# Substitutions in an antibody Fv against a ferritin-like diiron protein

The target is a ferritin-like diiron domain-containing protein from Actinomycetes: MATGETGFTDVEFDLISVQYHSLKAGHDYGQYVRDAENAGRDDIASFFREVMQQDSERAHRCHQYLGEIMSAKGGQPG

The starting antibody Fv is: VH: QVQLQQWGAGLLKPSETLSLTCAVYGGSLSGYYWSWIRQPPGKGLEWIGEINQFGIANYNPSLKSRVTMSVDTSKNQFSLKVSSVTAADTAVYFCAREIMDPETSDVWGKGTTVTVSS VL: QSVLTQPPSASGTPGQRVSISCSGSSSDMYAALVWWYQQLPGTAPKLLIFFNSFRPSGVPDRFSGSKSGTSASLAISGLRSEDEADYYCAALLLDTPTWVFGTGTKVTVL

A model of the two together, with the target as the first chain:
Amino acid sequence: MATGETGFTDVEFDLISVQYHSLKAGHDYGQYVRDAENAGRDDIASFFREVMQQDSERAHRCHQYLGEIMSAKGGQPG
Amino acid sequence: QVQLQQWGAGLLKPSETLSLTCAVYGGSLSGYYWSWIRQPPGKGLEWIGEINQFGIANYNPSLKSRVTMSVDTSKNQFSLKVSSVTAADTAVYFCAREIMDPETSDVWGKGTTVTVSS
Amino acid sequence: QSVLTQPPSASGTPGQRVSISCSGSSSDMYAALVWWYQQLPGTAPKLLIFFNSFRPSGVPDRFSGSKSGTSASLAISGLRSEDEADYYCAALLLDTPTWVFGTGTKVTVL
């Protein structure tokens, strides 16, 4: 993961990176929920579902911030 | 530094199962998604699927019913199976690493030509 | 089925700027992330752009990418004869998550 020490482009990369990893992790946790259920641990499955919801919200927030940055660069939020 | 070597049978009859393997040298499977992409003769690229070190895979919806990917972390390899092949599966098949930061080198296998006889 | 449409061809003379569009439905492209690849004849593709606009180490800055709404674009400034190749966009679609390649653009240097 690249992190910048300066500038607007570094923040854009950081937000996209967080969005990308949140999306991928959210999908991964679906398998973890099934694994926990198969092990009879509904409490752990519930925890993974909570983590999935947090990842989804984080990705959504990244998208909103990226839209603001794209407007500042002369682009429109998608 | 990181290199991919791929292999598998290049000539198949209809209904057989295509099986390809990609080995990672000079780096680790961990921390990345690894893809298979194919290109029919004279046509564009088509993504088949991707897999991570835990065996979690995402597949092209149009191929999902016939495709399985797997990973063997002890051998630092990942593999593709495509069942029930037809002439439409004739293509060059590439393995590749998904890039998500500017310092990770782009790396692809050299391609494996797969021909499904008529 | 998701489709990313590119012009089938583009051309320019050495030194010119060539732009290639990559368009999809609004539902596919709204929050998609876009990669761009160059493919020389008989070779594997090479990554030029990832995360919409970022270059991996070693890619010249005359290649630039952008994304706005339902469309992404690759620009090649200072066109050179070695840029004659096929170019593909690829999008990571967030709702599945799955990848789709564009239809491809042949760039000719005149």

Numbering is sequential along each chain. Antibody residues are labeled heavy or light, and all others belong to the target. Every structure and binding effect described here comes from computation rather than experiment.

The site is helical. Phe13, Ile16 and Tyr20 meet phenylalanines and leucines of the light chain, while CDR-L3 reaches Leu23 and His27, and light Tyr30 reaches His63. Lys24 forms salt bridges with heavy Glu50 and heavy Glu98, and CDR-H2 extends toward Asp28, Gln31 and Tyr32. Each mutant is made from and compared with the working design, the highest-ranked sequence so far.

## 1. Heavy 98 and light 54

This mutant has tyrosine in place of heavy Glu98, which pairs with Lys24 and hydrogen-bonds to Tyr20, and glycine in place of light Phe54, which covers Thr9, Glu12 and Phe13. It ranks lower and is set aside. No reliable binding mode emerges. Losing the salt bridge, the aromatic ring or both could be responsible.

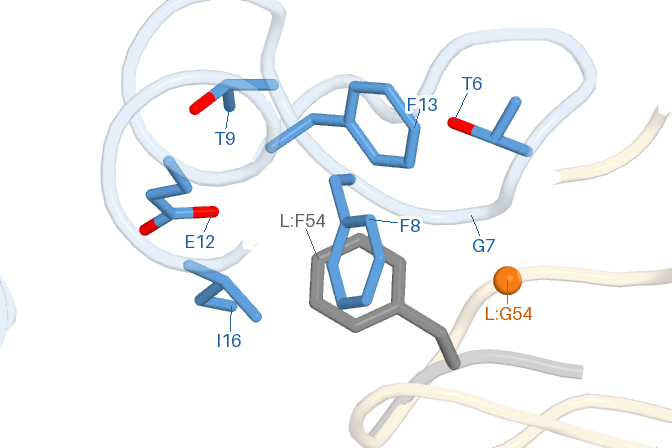
Glycine in place of light Phe54 near Thr9, Glu12 and Phe13, with the old side chain gray, the new residue orange and target residues blue. The close-ups each come from a single predicted structure, whose polar contacts are dashed; only those that persist from model to model count as bonds in the text.

## 2. Light 94

The substitution is phenylalanine in place of light Leu94, a CDR-L3 residue touching Leu23. Predicted affinity rises sharply, and the mutant becomes the working design. The ring keeps Leu23 and also reaches Gln19, Ala59 and His60, while light Tyr30 moves its hydrogen bond from His63 to His60. The larger side chain probably fills space that leucine leaves open.

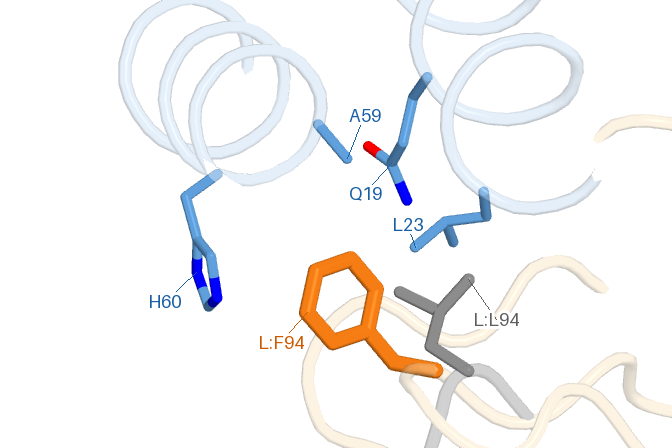
Phenylalanine in place of light Leu94, with Gln19, Leu23, Ala59 and His60.

## 3. Heavy 103 and light 97

Aspartate stands in place of heavy Glu103, which grazes Ala2, and valine in place of light Pro97, which rests against His27. The pair is computed to be favorable and is carried forward. Heavy Asp103 makes no lasting contact, whereas light Val97 spans Leu23, Lys24 and His27 from CDR-L3. Heavy Ile56 loses Gln31. Broader nonpolar contact is a plausible reason, although neither substitution is tested alone.

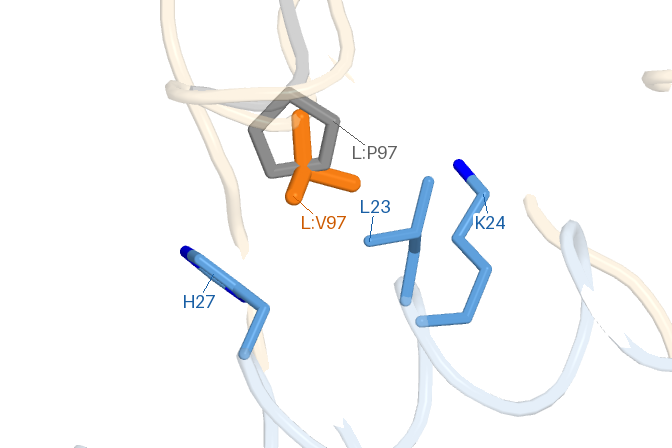
Valine in place of light Pro97, with Leu23, Lys24 and His27.

## 4. Light 33

This mutant carries isoleucine in place of light Leu33, which lies against Ile16 and Tyr20 from CDR-L1. Its rank is essentially unchanged, and the working design keeps leucine. Isoleucine holds the same partners and adds Gln19, suggesting that either isomer covers this hydrophobic patch adequately.

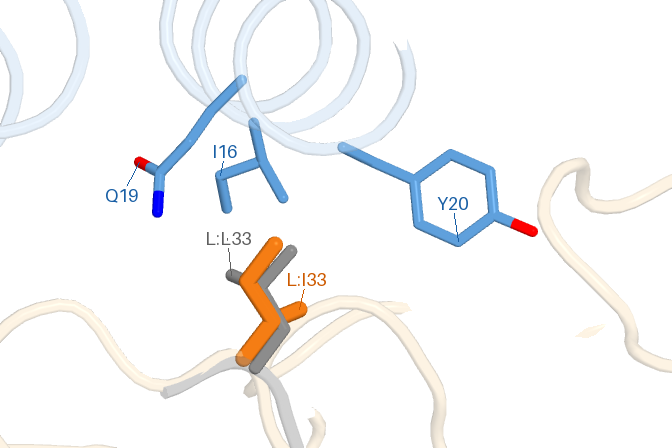
Isoleucine in place of light Leu33, with Ile16, Gln19 and Tyr20.

## 5. Light 31

Valine is put in place of light Ala31, a CDR-L1 residue that touches His63 and hydrogen-bonds to Gln19 through its backbone. Predicted affinity falls, so alanine stays. Valine only brushes His63, and the backbone bond is absent. Light Tyr30 also loses its bond to His60, and heavy Met100 its contact with His21. A branched side chain here may disturb how the antibody sits.

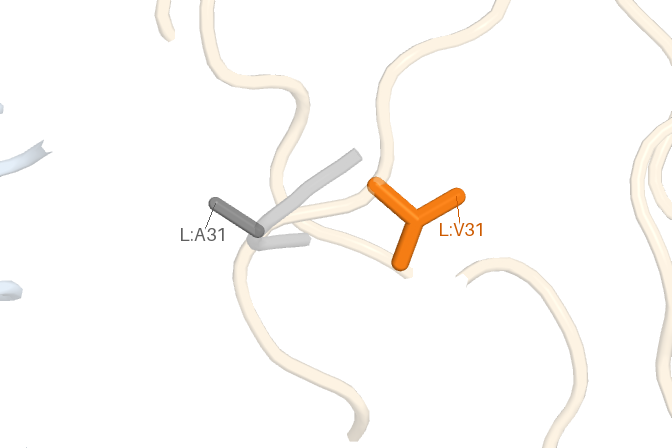
Valine in place of light Ala31, with the earlier antibody superimposed on the new pose.

## 6. Light 31 and 53

Valine in place of light Ala31, the neighbor of Gln19 and His63, now comes with methionine in place of light Ser53, which skims Glu12. The combination is computed to be unfavorable and is dropped. Methionine scarcely reaches Ile16. Valine retains alanine's contacts this time, so loss of the backbone bond cannot explain both results. The same contacts with His60 and His21 disappear, again suggesting a subtle shift in fit.

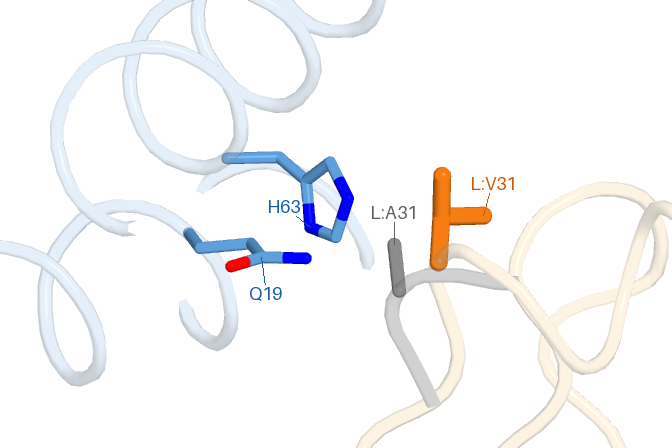
Valine in place of light Ala31, with Gln19 and His63.

## 7. Light 53 and 55

CDR-L2 receives tyrosine in place of light Ser53, marginally in contact with Glu12, and histidine in place of light Arg55, which has no stable target partner. Predicted affinity holds level, and neither is kept. The tyrosine hydrogen-bonds to Glu12, the histidine remains unengaged, and light Val97 loses Lys24. A bond at the rim may gain little over hydration by water.

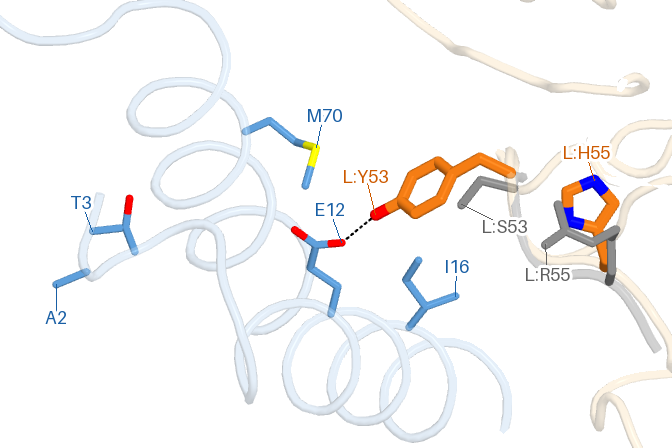
Tyrosine in place of light Ser53 and histidine in place of light Arg55, with target residues including Glu12 and Ile16.

## 8. Heavy 100 and light 94

This mutant has tyrosine in place of heavy Met100, which meets Tyr20 and His21, and leucine in place of light Phe94, which contacts Gln19, Leu23, Ala59 and His60. It ranks lower, and the working design stands. Tyrosine keeps methionine's partners, but leucine reaches only Leu23, and light Tyr30 loses its bond to His60. Because this reverses mutant 2, removal of the phenylalanine is the likely cause. The tyrosine's own effect is unresolved.

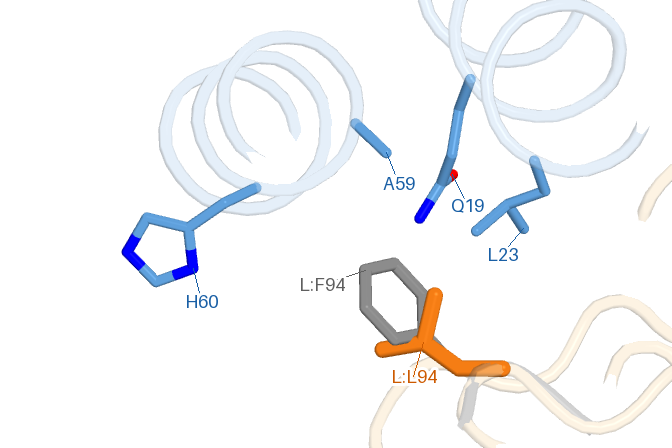
Leucine in place of light Phe94, with Gln19, Leu23, Ala59 and His60.

## 9. Heavy 56 and light 53

The substitutions are valine in place of heavy Ile56, which leans on Asp28 and Tyr32, and asparagine in place of light Ser53, just within reach of Glu12. The mutant ranks about equally and is not adopted. Valine trades Tyr32 for Gln31, light Asn53 hydrogen-bonds to Glu12, and heavy Asn52 bonds to Asp28, while light Phe54 loses Thr9. These peripheral gains and losses may cancel.

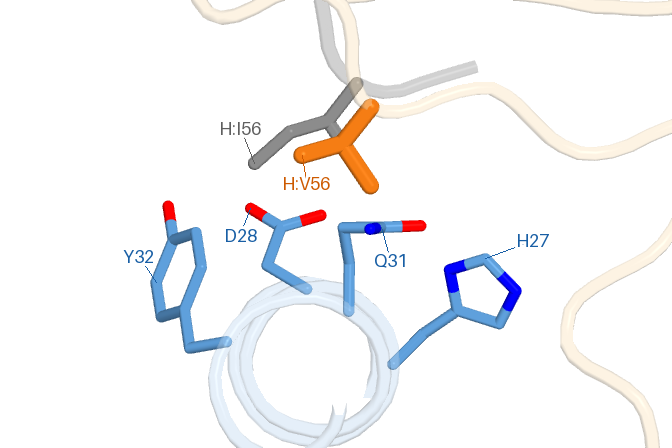
Valine in place of heavy Ile56, with His27, Asp28, Gln31 and Tyr32.

## 10. Light 53

Alanine in place of light Ser53 removes the hydroxyl from a residue that grazes Glu12. The substitution is computed to be neutral, and serine remains. Alanine has no persistent target contact, and light Val97 loses Lys24. The hydroxyl apparently contributes little.

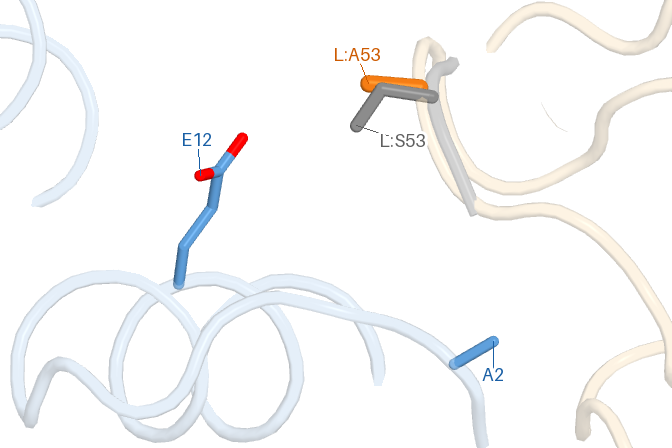
Alanine in place of light Ser53, with Ala2 and Glu12.

## 11. Heavy 33 and light 54

Glutamine goes in place of heavy Tyr33, which lies along Lys24 and hydrogen-bonds to Asp28, and glutamate in place of light Phe54, which covers Thr9, Glu12 and Phe13. Predicted affinity falls steeply, and both are discarded. The complex cannot be modelled with confidence, so the new contacts are unknown. A carboxylate could repel Glu12 and leave Phe13 less covered, but its effect cannot be separated from the glutamine's.

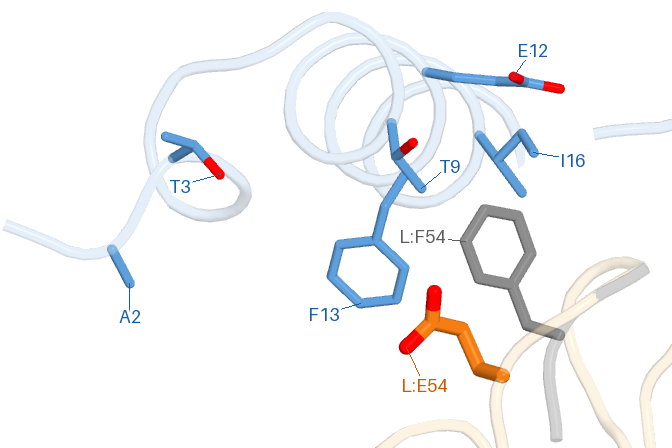
Glutamate in place of light Phe54, with target residues including Thr9, Glu12 and Phe13.

## 12. Light 30 and 31

CDR-L1 takes aspartate in place of light Tyr30, which engages His60 and His63, and glycine in place of light Ala31, which meets Gln19 and His63. The rank hardly moves, and the working design is retained. Aspartate hydrogen-bonds to His63, glycine keeps the backbone bond to Gln19, and light Val97 loses His27. The new polar contact may offset the lost packing.

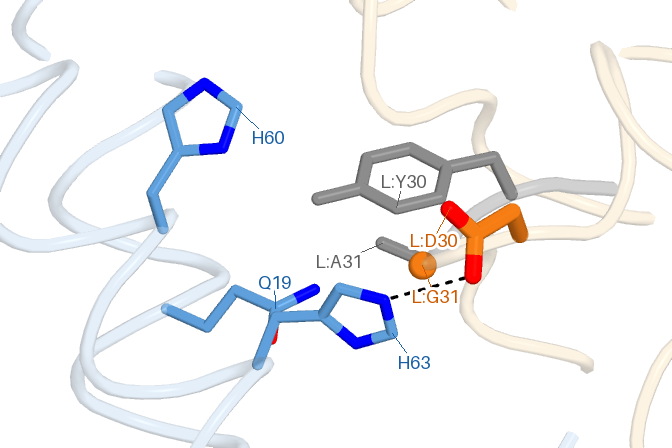
Aspartate in place of light Tyr30 and glycine in place of light Ala31, with Gln19, His60 and His63.

## 13. Heavy 33 and 100

This mutant has leucine in place of heavy Tyr33, the CDR-H1 partner of Lys24 and Asp28, and aspartate in place of heavy Met100, the CDR-H3 partner of Tyr20 and His21. It ranks higher and becomes the working design. Leucine stays against Lys24 without the bond to Asp28, while aspartate keeps Tyr20 and hydrogen-bonds to His21. Light Leu92 gains Lys24, light Val97 loses His27, and heavy Glu98 retains only its hydrogen bond with Tyr20. A polar partner for His21 or closer nonpolar cover around Lys24 could explain the gain, but neither substitution is isolated.

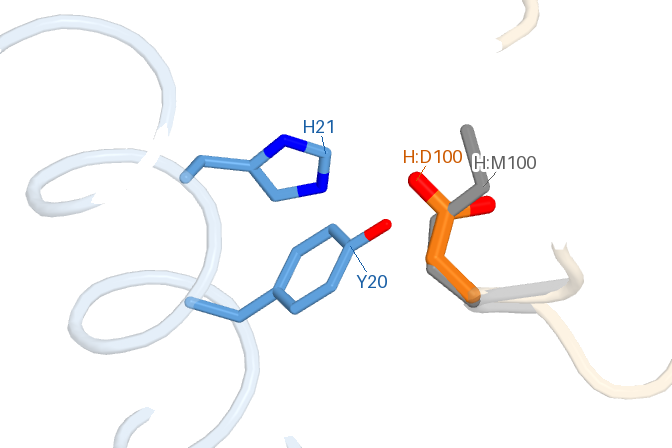
Aspartate in place of heavy Met100, with Tyr20 and His21.

## 14. Light 31

The sole substitution is glycine in place of light Ala31, which bonds to Gln19 and touches His63. Predicted affinity stays about the same, and alanine is kept. Glycine gives up His63 but preserves the backbone bond. The methyl group therefore seems dispensable, whereas valine's extra bulk appears poorly tolerated.

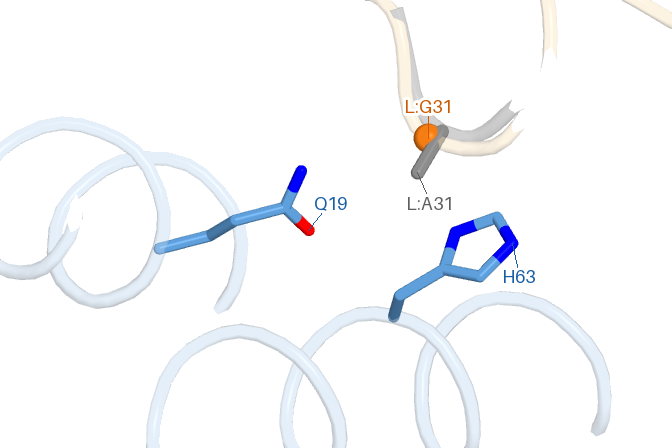
Glycine in place of light Ala31, with Gln19 and His63.

## 15. Light 30

Here aspartate alone stands in place of light Tyr30, which hydrogen-bonds to His60 and rests against both it and His63. The computed effect is neutral, so tyrosine stays. Aspartate leaves His60 and bonds to His63, as in mutant 12. These histidines seem to accept either an aromatic or a small acidic partner.

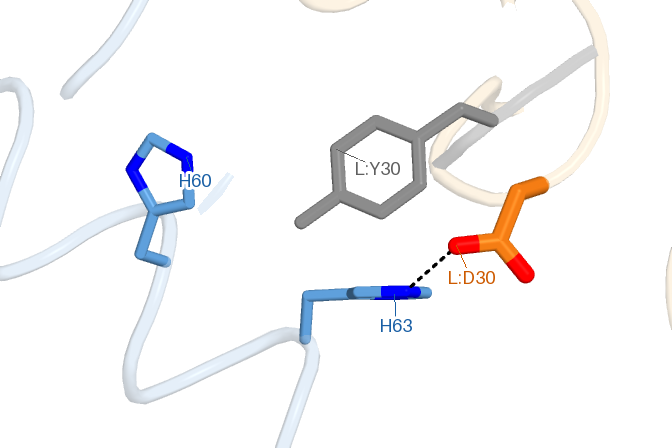
Aspartate in place of light Tyr30, with His60 and His63.

## The final design and the target's preferences

Mutant 13 is the best overall and ranks far higher than the start, with a confidently predicted interface. It carries heavy Leu33, heavy Asp100, heavy Asp103, light Phe94 and light Val97.

Its sequence is: VH: QVQLQQWGAGLLKPSETLSLTCAVYGGSLSGYLWSWIRQPPGKGLEWIGEINQFGIANYNPSLKSRVTMSVDTSKNQFSLKVSSVTAADTAVYFCAREIDDPDTSDVWGKGTTVTVSS VL: QSVLTQPPSASGTPGQRVSISCSGSSSDMYAALVWWYQQLPGTAPKLLIFFNSFRPSGVPDRFSGSKSGTSASLAISGLRSEDEADYYCAALLFDTVTWVFGTGTKVTVL

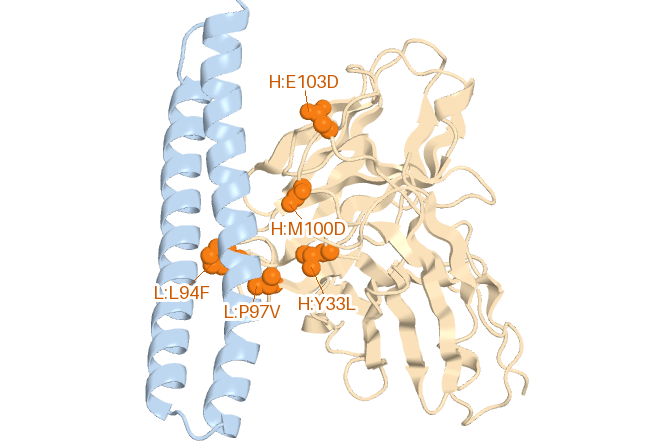
The final complex, with the target pale blue, the antibody pale orange and side chains that differ from the start as orange spheres.

The predictions favor broad nonpolar coverage of the helical face, most clearly phenylalanine over leucine at light 94, reaching from Leu23 to Ala59 and His60. In the model, phenylalanines at light 50, 51 and 54 surround Phe13, while light Leu33, light Trp35 and light Leu92 meet Tyr20. Glutamates at heavy 50 and 98 answer the charge of Lys24. Aliphatic residues beside that lysine, at heavy 33 and light 97, and an aspartate facing His21 at heavy 100 are also favored, though each only as part of a paired substitution.

The predictions are largely indifferent to aspartate at light 30, isoleucine at light 33 and added hydrogen bonds from light 53. They favor keeping light 31 as small as alanine or glycine, and avoiding valine there. They also argue against giving up light Phe54 or heavy Glu98, with the caution that neither is replaced on its own.